Interviewer: The target is a TetR/AcrR family transcriptional regulator from Alphaproteobacteria: MNVHSTCMPPTIVPPQGQPKRGVETRMSIAPQHEPCTRERVVEAARQLFASRGFHQTAMSDLAETAGVSVGAIYRLFKGKAEIIQFIVESDSQLRISEIQTLADQVRSRSLPIRAALTQMMVLSLSEKNEALSFEILAEAHRNDAVACTITDMCRHFRGAFRCLAEAVNPQLTALQLDAAEELLLACAFGLGHRNLSAPRLGIADTTESAAQMIYAALNLQVSDPPTAGA

The starting nanobody, numbered sequentially along its chain, is: QVQLQESGGGSVQPGGSLTLSCAASGYTFSRYGMGWFRQAPGKENEGVAAITSSGLITTYADSVKGRFTISRDNAKDTVYLRMNSLKPEDTAIYYCASGPVNDLRDPEAEYWGQGTQVTVSS

Co-folded model of the target and the binder:
Amino acid sequence: MNVHSTCMPPTIVPPQGQPKRGVETRMSIAPQHEPCTRERVVEAARQLFASRGFHQTAMSDLAETAGVSVGAIYRLFKGKAEIIQFIVESDSQLRISEIQTLADQVRSRSLPIRAALTQMMVLSLSEKNEALSFEILAEAHRNDAVACTITDMCRHFRGAFRCLAEAVNPQLTALQLDAAEELLLACAFGLGHRNLSAPRLGIADTTESAAQMIYAALNLQVSDPPTAGA
Amino acid sequence: QVQLQESGGGSVQPGGSLTLSCAASGYTFSRYGMGWFRQAPGKENEGVAAITSSGLITTYADSVKGRFTISRDNAKDTVYLRMNSLKPEDTAIYYCASGPVNDLRDPEAEYWGQGTQVTVSS
Repeated sequence: MNVHSTCMPPTIVPPQGQPKRGVETRMSIAPQHEPCTRERVVEAARQLFASRGFHQTAMSDLAETAGVSVGAIYRLFKGKAEIIQFIVESDSQLRISEIQTLADQVRSRSLPIRAALTQMMVLSLSEKNEALSFEILAEAHRNDAVACTITDMCRHFRGAFRCLAEAVNPQLTALQLDAAEELLLACAFGLGHRNLSAPRLGIADTTESAAQMIYAALNLQVSDPPTAGA
Repeated sequence: QVQLQESGGGSVQPGGSLTLSCAASGYTFSRYGMGWFRQAPGKENEGVAAITSSGLITTYADSVKGRFTISRDNAKDTVYLRMNSLKPEDTAIYYCASGPVNDLRDPEAEYWGQGTQVTVSS
């Protein structure tokens, strides 16, 4: 499946931003400057929105940090809200693909179920930019375009979690799959935003314990106990 | 009450161009990703292109990359597929779809259009 993000993050940015006008002796990194403008803007936005806040960051601040003109940003994005929409969509698509891969590995038996659930929890706790996530969620309550984008991505997350739950236990009914996707979404979101809650467990213990509890929940037998043995 | 209505299909010569449109109604179009899928005679349904609800990210099948362009206009509740350099193997019924369609191989679309025929032959 092809994703049309054609720009790679620049990993070779000259440490000194001194422009060499009219001189062609500079060491040319890949001729991707124009295709990489989007990635430069997005990376600047991740940094500034997280550290300074969405509303406190001007388009000129983004341009300066990204090393591009303000006009170059406007050719890609109509404003700061579209940059947020792009971040949400691109980050979500990557995470959704990772969850779908786990479901495929469970179906093919190339990965044990508990390992797949642990890895899904690791993905949830690997988010390193919780501050940016809270800025985006706060903006969604004030900006319908951002809310629409988040709703669309949540539909994709729900589908991916449903696929994983079904791979873990193919006997789940439609109602149980509805409940499973709610459980998995809640666990991923809550654990991914836990840092300010003073957690008692480290990452490894948290992911293992959550995976074990999720596994039990997805395989729970819903029936009355046998009367004669009770 | 949700409706997806494709238009713009027809017959063209190899190397020609067509633009398909899909008009959506009965739901909040801007909250859904959109995609184009096709089915040639005797073949399985194939994902062609997808676009996120914002229009900022697009995905294409390898077989159409560089020749087809998906776009959307959220003010008009419409998604488009501009098809250039058409080949006989592009002959199919083309369907628009709404929902989680970013994975062209295994889409979980909630709504499907009725389809429009595209025929590429001399």

How does it sit?

Designer: Mostly against helices. In CDR1, Arg31 forms a salt bridge with target Asp144. CDR2 hydrogen-bonds to target Glu89 and Asp152 and covers Phe86, while CDR3 lies against target Arg155 and His156. All structures and binding effects here are computed, with no binder made or tested.

Interviewer: What does Pro100 to Ser do in CDR3?

Designer: Predicted binding is about the same, so the parent sequence stays. Serine hydrogen-bonds to the backbone of target Arg155, where proline only packed, but the pose shifts and binder Tyr32 loses its bond to that arginine.

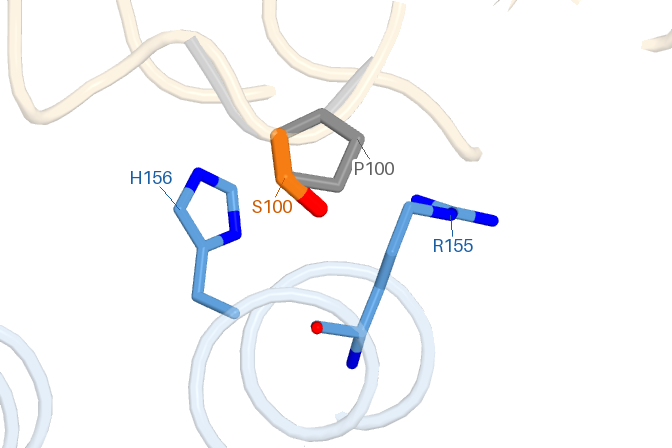
Pro100 to Ser by target Arg155 and His156, with the old side chain gray, the new one orange and target residues blue. Only one of the repeated predictions is pictured each time, with dashes for its possible hydrogen bonds; some don't hold up in repeat predictions, and the text doesn't count them.

Interviewer: And Ser54 to Leu, in CDR2?

Designer: Predicted binding is much weaker, with no reliable pose. Serine hydrogen-bonded to target Glu89, which leucine's larger, nonpolar side chain cannot do.

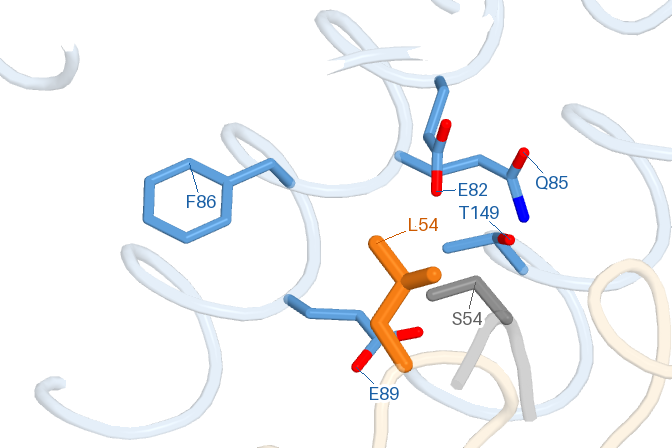
Ser54 to Leu near target Gln85 and Glu89.

Interviewer: Tyr32 to Phe with Leu104 to Tyr?

Designer: The pair weakens predicted binding. Phenylalanine still rests on target Arg155 but lacks the hydroxyl that bonded to it, while the new tyrosine reaches target Gly22. The binder shifts, breaking its Arg31 salt bridge. Either mutation could be responsible.

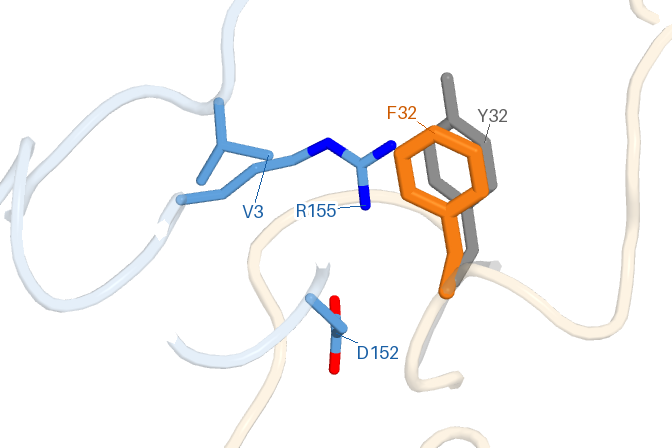
Tyr32 to Phe beside target Asp152 and Arg155.

Interviewer: What about Thr59 to Asn, Pro100 to Ser and Glu108 to Arg?

Designer: Predicted binding is stronger, and this becomes the parent sequence. In CDR3, position 108 moves from target Gly159 to Cys163, and Ser100 stays against target His156. Position 59 has no stable contact before or after. Ser100 alone was neutral, and the contacts don't explain the gain.

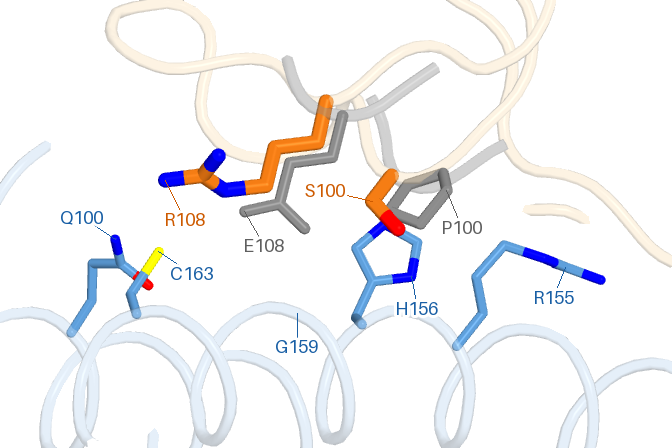
Glu108 to Arg and Pro100 to Ser near target His156, Gly159 and Cys163.

Interviewer: Asn102 to Phe plus Asp106 to Pro?

Designer: This variant has stronger predicted binding, and both mutations carry forward. Asparagine hydrogen-bonded to target His156; phenylalanine bonds to it through the backbone and lays its ring against target Gln93. Position 106 loses a faint contact with target Gln100, though proline may stiffen CDR3. Their effects can't be separated.

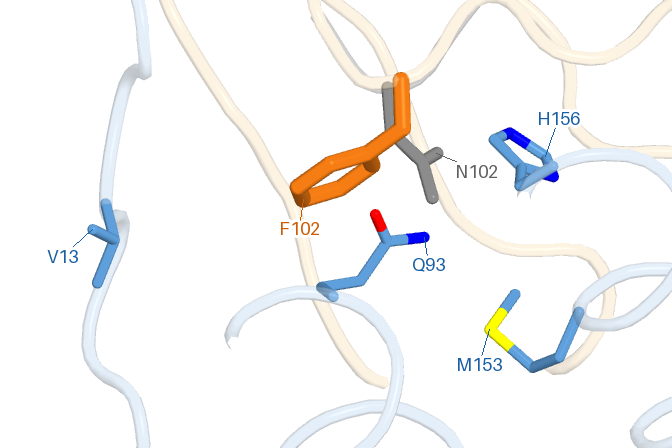
Asn102 to Phe near target Gln93 and His156.

Interviewer: How does Asn59 to Ser fare?

Designer: Predicted binding becomes much weaker. Asparagine only brushed the target's N-terminal stretch around Ile12, and serine makes no lasting contact. Binder Val101 and Phe102 lose their backbone bonds to target His156, suggesting an indirect effect that the local contacts don't explain.

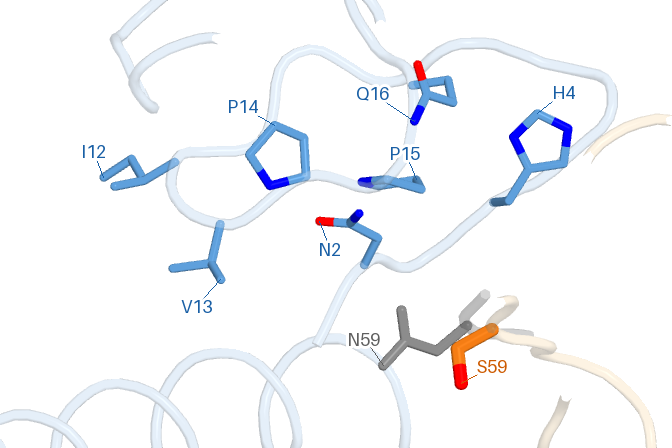
Asn59 to Ser near target Ile12, Val13, Pro14 and Gln16.

Interviewer: Arg105 to Gln?

Designer: That gives weaker predicted binding. This CDR3 arginine lay against target Gln100 and formed a salt bridge with target Asp104. Neutral glutamine keeps neither, so the charge pair probably matters, despite target Arg107 nearby.

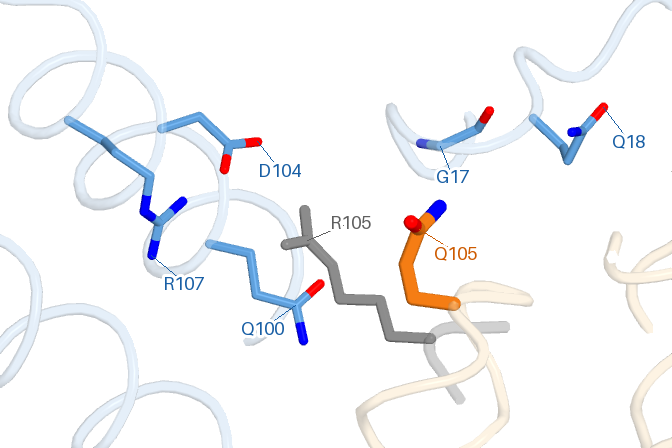
Arg105 to Gln near target Gln100, Asp104 and Arg107.

Interviewer: And Gly33 to Ser, in CDR1?

Designer: Predicted binding is stronger, making this the new parent sequence. Serine keeps glycine's backbone bond to target Asp152 and adds one from its hydroxyl, while binder Ser53 regains a bond to the same residue. A small hydrogen-bond donor seems well suited to that carboxylate.

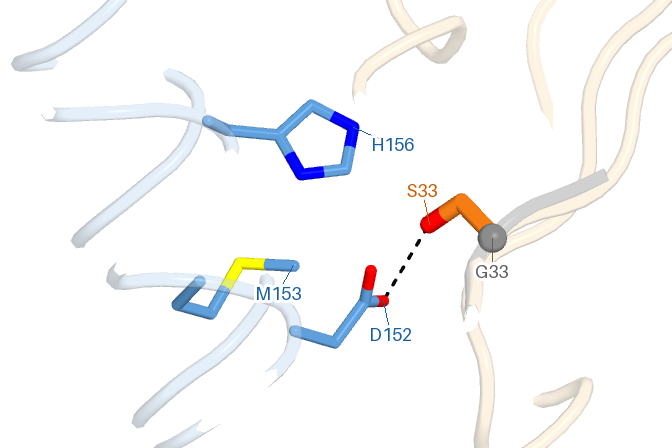
Gly33 to Ser by target Asp152, Met153 and His156.

Interviewer: Ser100 to Gln with Phe102 to Leu?

Designer: There is little change in predicted binding, and neither is kept. Glutamine lies against target Arg155 and His156 as serine did. Leucine still covers target Gln93 and His156, but loses the Ile12 contact and the backbone bond. Both positions appear somewhat tolerant.

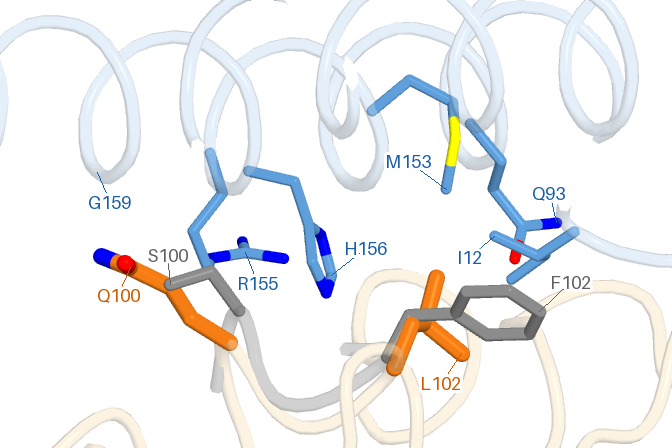
Phe102 to Leu and Ser100 to Gln near target Gln93, Arg155 and His156.

Interviewer: What about Ser33 to His, Leu56 to Tyr and Arg105 to Thr?

Designer: Predicted binding is far weaker, and the pose is uncertain. The replaced residues held target Asp152, the patch around Phe86, and Asp104, respectively. Crowding by the rings or loss of the charge could each contribute.

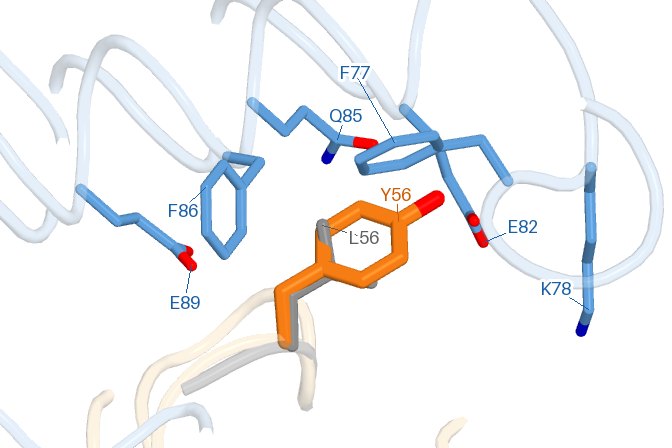
Leu56 to Tyr, overlaid on the parent's pose, near target Glu82, Gln85 and Phe86.

Interviewer: Ser33 to Asp, Ser53 to Trp and Glu110 to Tyr?

Designer: Together they make predicted binding much weaker. Both serines hydrogen-bonded to target Asp152. In the shifted pose, aspartate bonds to target Gln93 instead, and tryptophan to target Glu89. Position 110 loses its slight touch on target Arg155, and binder Arg31 loses its salt bridge. Charge and bulk beside Asp152 are plausible causes.

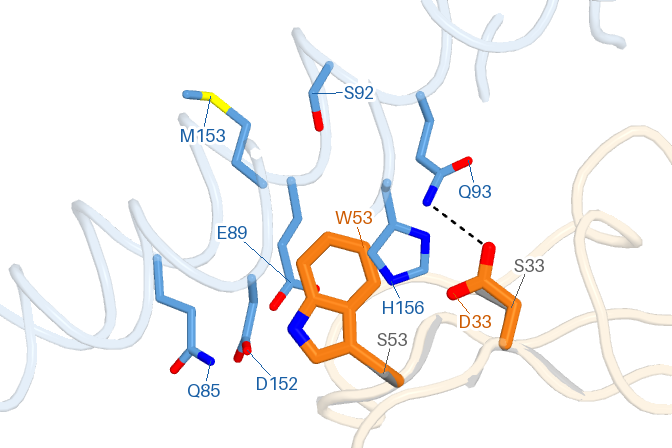
Ser53 to Trp and Ser33 to Asp near target Glu89, Gln93 and Asp152.

Interviewer: Ser30 to Ala, Ser53 to Asp and Phe102 to Tyr?

Designer: Predicted binding comes out far weaker. Position 30 grazes target Cys148 either way, and tyrosine adds a bond to target Gln93. Binder Asp53 bonds to target Thr149 instead of Asp152, leaving its negative charge close to target Glu89 and Asp152. Repulsion is a likely cause, though it isn't isolated.

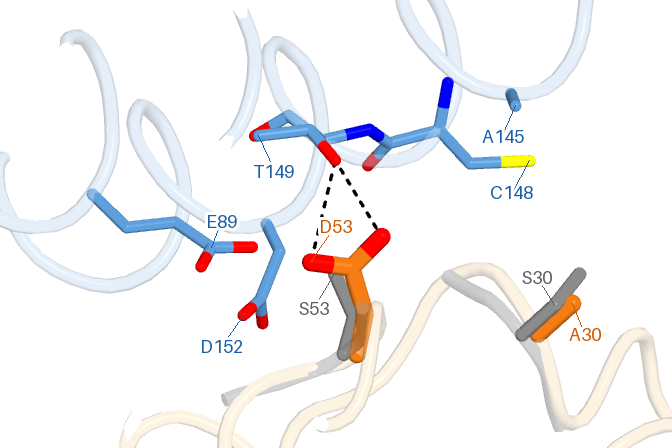
Ser53 to Asp and Ser30 to Ala near target Glu89, Cys148, Thr149 and Asp152.

Interviewer: Ser33 to Lys with Asn59 to Tyr?

Designer: This variant has much weaker predicted binding and no dependable pose. Lysine complements target Asp152 in charge but may be too long for serine's place. Tyrosine, replacing a light contact with target Thr11 and Ile12, could also be responsible.

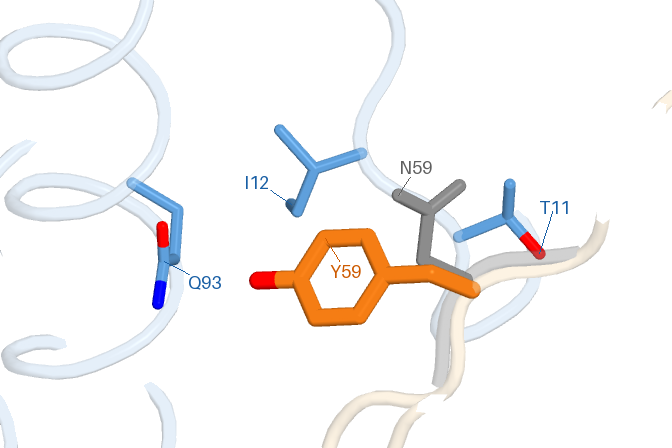
Asn59 to Tyr, overlaid on the parent's pose, near target Thr11, Ile12 and Gln93.

Interviewer: Asn59 to Asp?

Designer: Predicted binding is essentially unchanged, so asparagine stays. The faint contact moves from target Thr11 and Ile12 to Pro19 as the pose shifts. Aspartate resembles asparagine in shape, which may matter more here than charge.

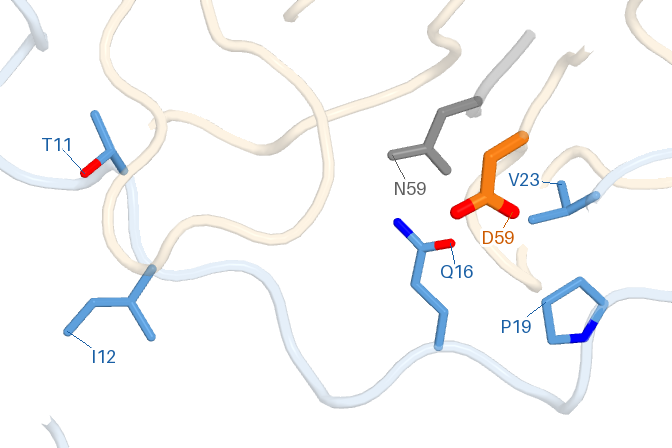
Asn59 to Asp near target Thr11, Ile12 and Pro19.

Interviewer: Tyr32 to His, Gly99 to His and Arg105 to Tyr?

Designer: These leave predicted binding far weaker. Both histidines rest on target Arg155, which tyrosine already covered and glycine scarcely reached. Binder Tyr105 cannot keep the salt bridge to target Asp104, and binder Ser100 comes away from target Arg155 and His156. Crowding under CDR3 may compound the lost charge.

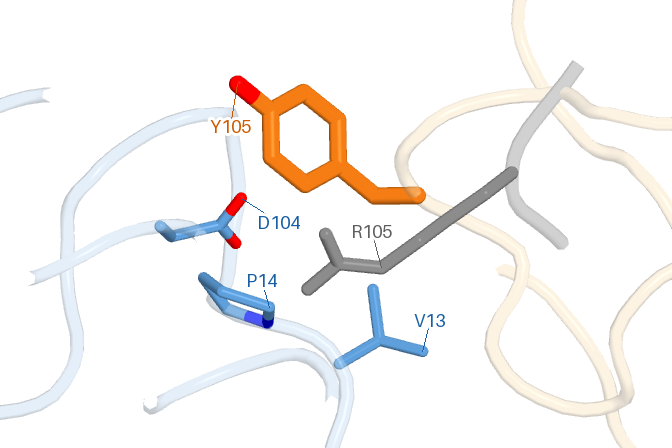
Arg105 to Tyr near target Val13, Pro14 and Asp104.

Interviewer: And Ser54 to Gln?

Designer: Predicted binding is weaker. Although polar, glutamine loses serine's bonds to target Glu89 and only skims the surface. Taken with the leucine variant, this suggests the site needs a side chain both short and polar.

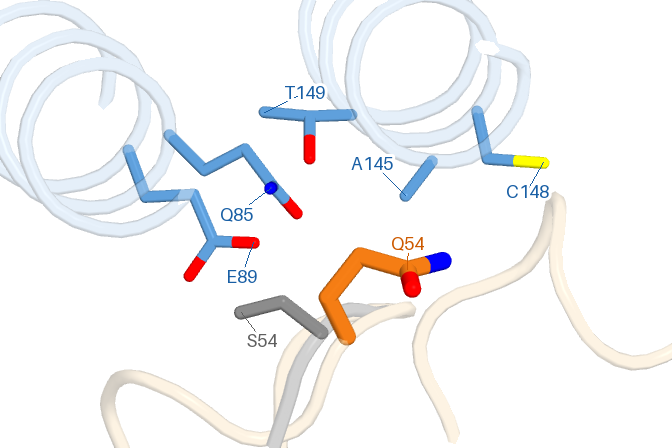
Ser54 to Gln near target Gln85, Glu89 and Thr149.

Interviewer: Which design is best overall?

Designer: The one carrying Gly33 to Ser, Thr59 to Asn, Pro100 to Ser, Asn102 to Phe, Asp106 to Pro and Glu108 to Arg. Its predicted binding is much stronger than the start's, with a confidently modelled interface.

Its sequence is: QVQLQESGGGSVQPGGSLTLSCAASGYTFSRYSMGWFRQAPGKENEGVAAITSSGLITNYADSVKGRFTISRDNAKDTVYLRMNSLKPEDTAIYYCASGSVFDLRPPRAEYWGQGTQVTVSS

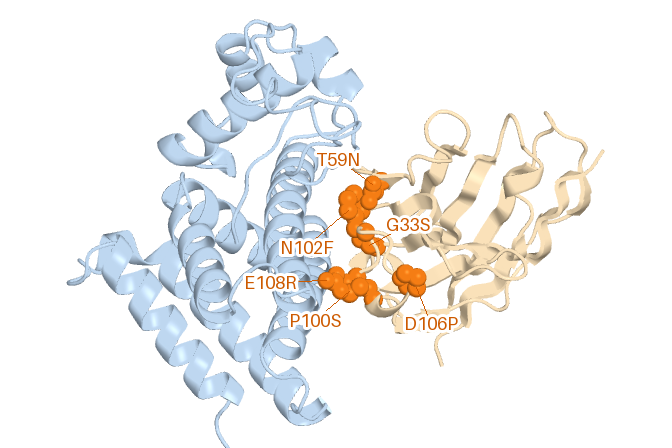
The final complex, with the target pale blue, the binder pale orange and side chains changed from the start as orange spheres.

Interviewer: What does this target want from a binder?

Designer: The predictions favor small hydroxyl side chains facing its acidic residues: binder Ser33 and Ser53 at target Asp152, and binder Thr52 and Ser54 at target Glu89. They favor arginine at binder 105, paired with target Asp104, and asparagine or aspartate at binder 59.

The best model also has binder Arg31 paired with target Asp144, binder Leu56 and Ile57 covering target Phe86, and binder Arg108 bonding to target Gln100 and Gly159, though no variant isolates their contributions. Phenylalanine, or perhaps leucine, suits binder 102, against target Gln93 and His156.

The predictions argue against enlarging binder 54, shrinking 59 to serine or removing the charge at 105. Less certainly, since those mutations came in groups, they disfavor bulky or acidic side chains at binder 33 and 53.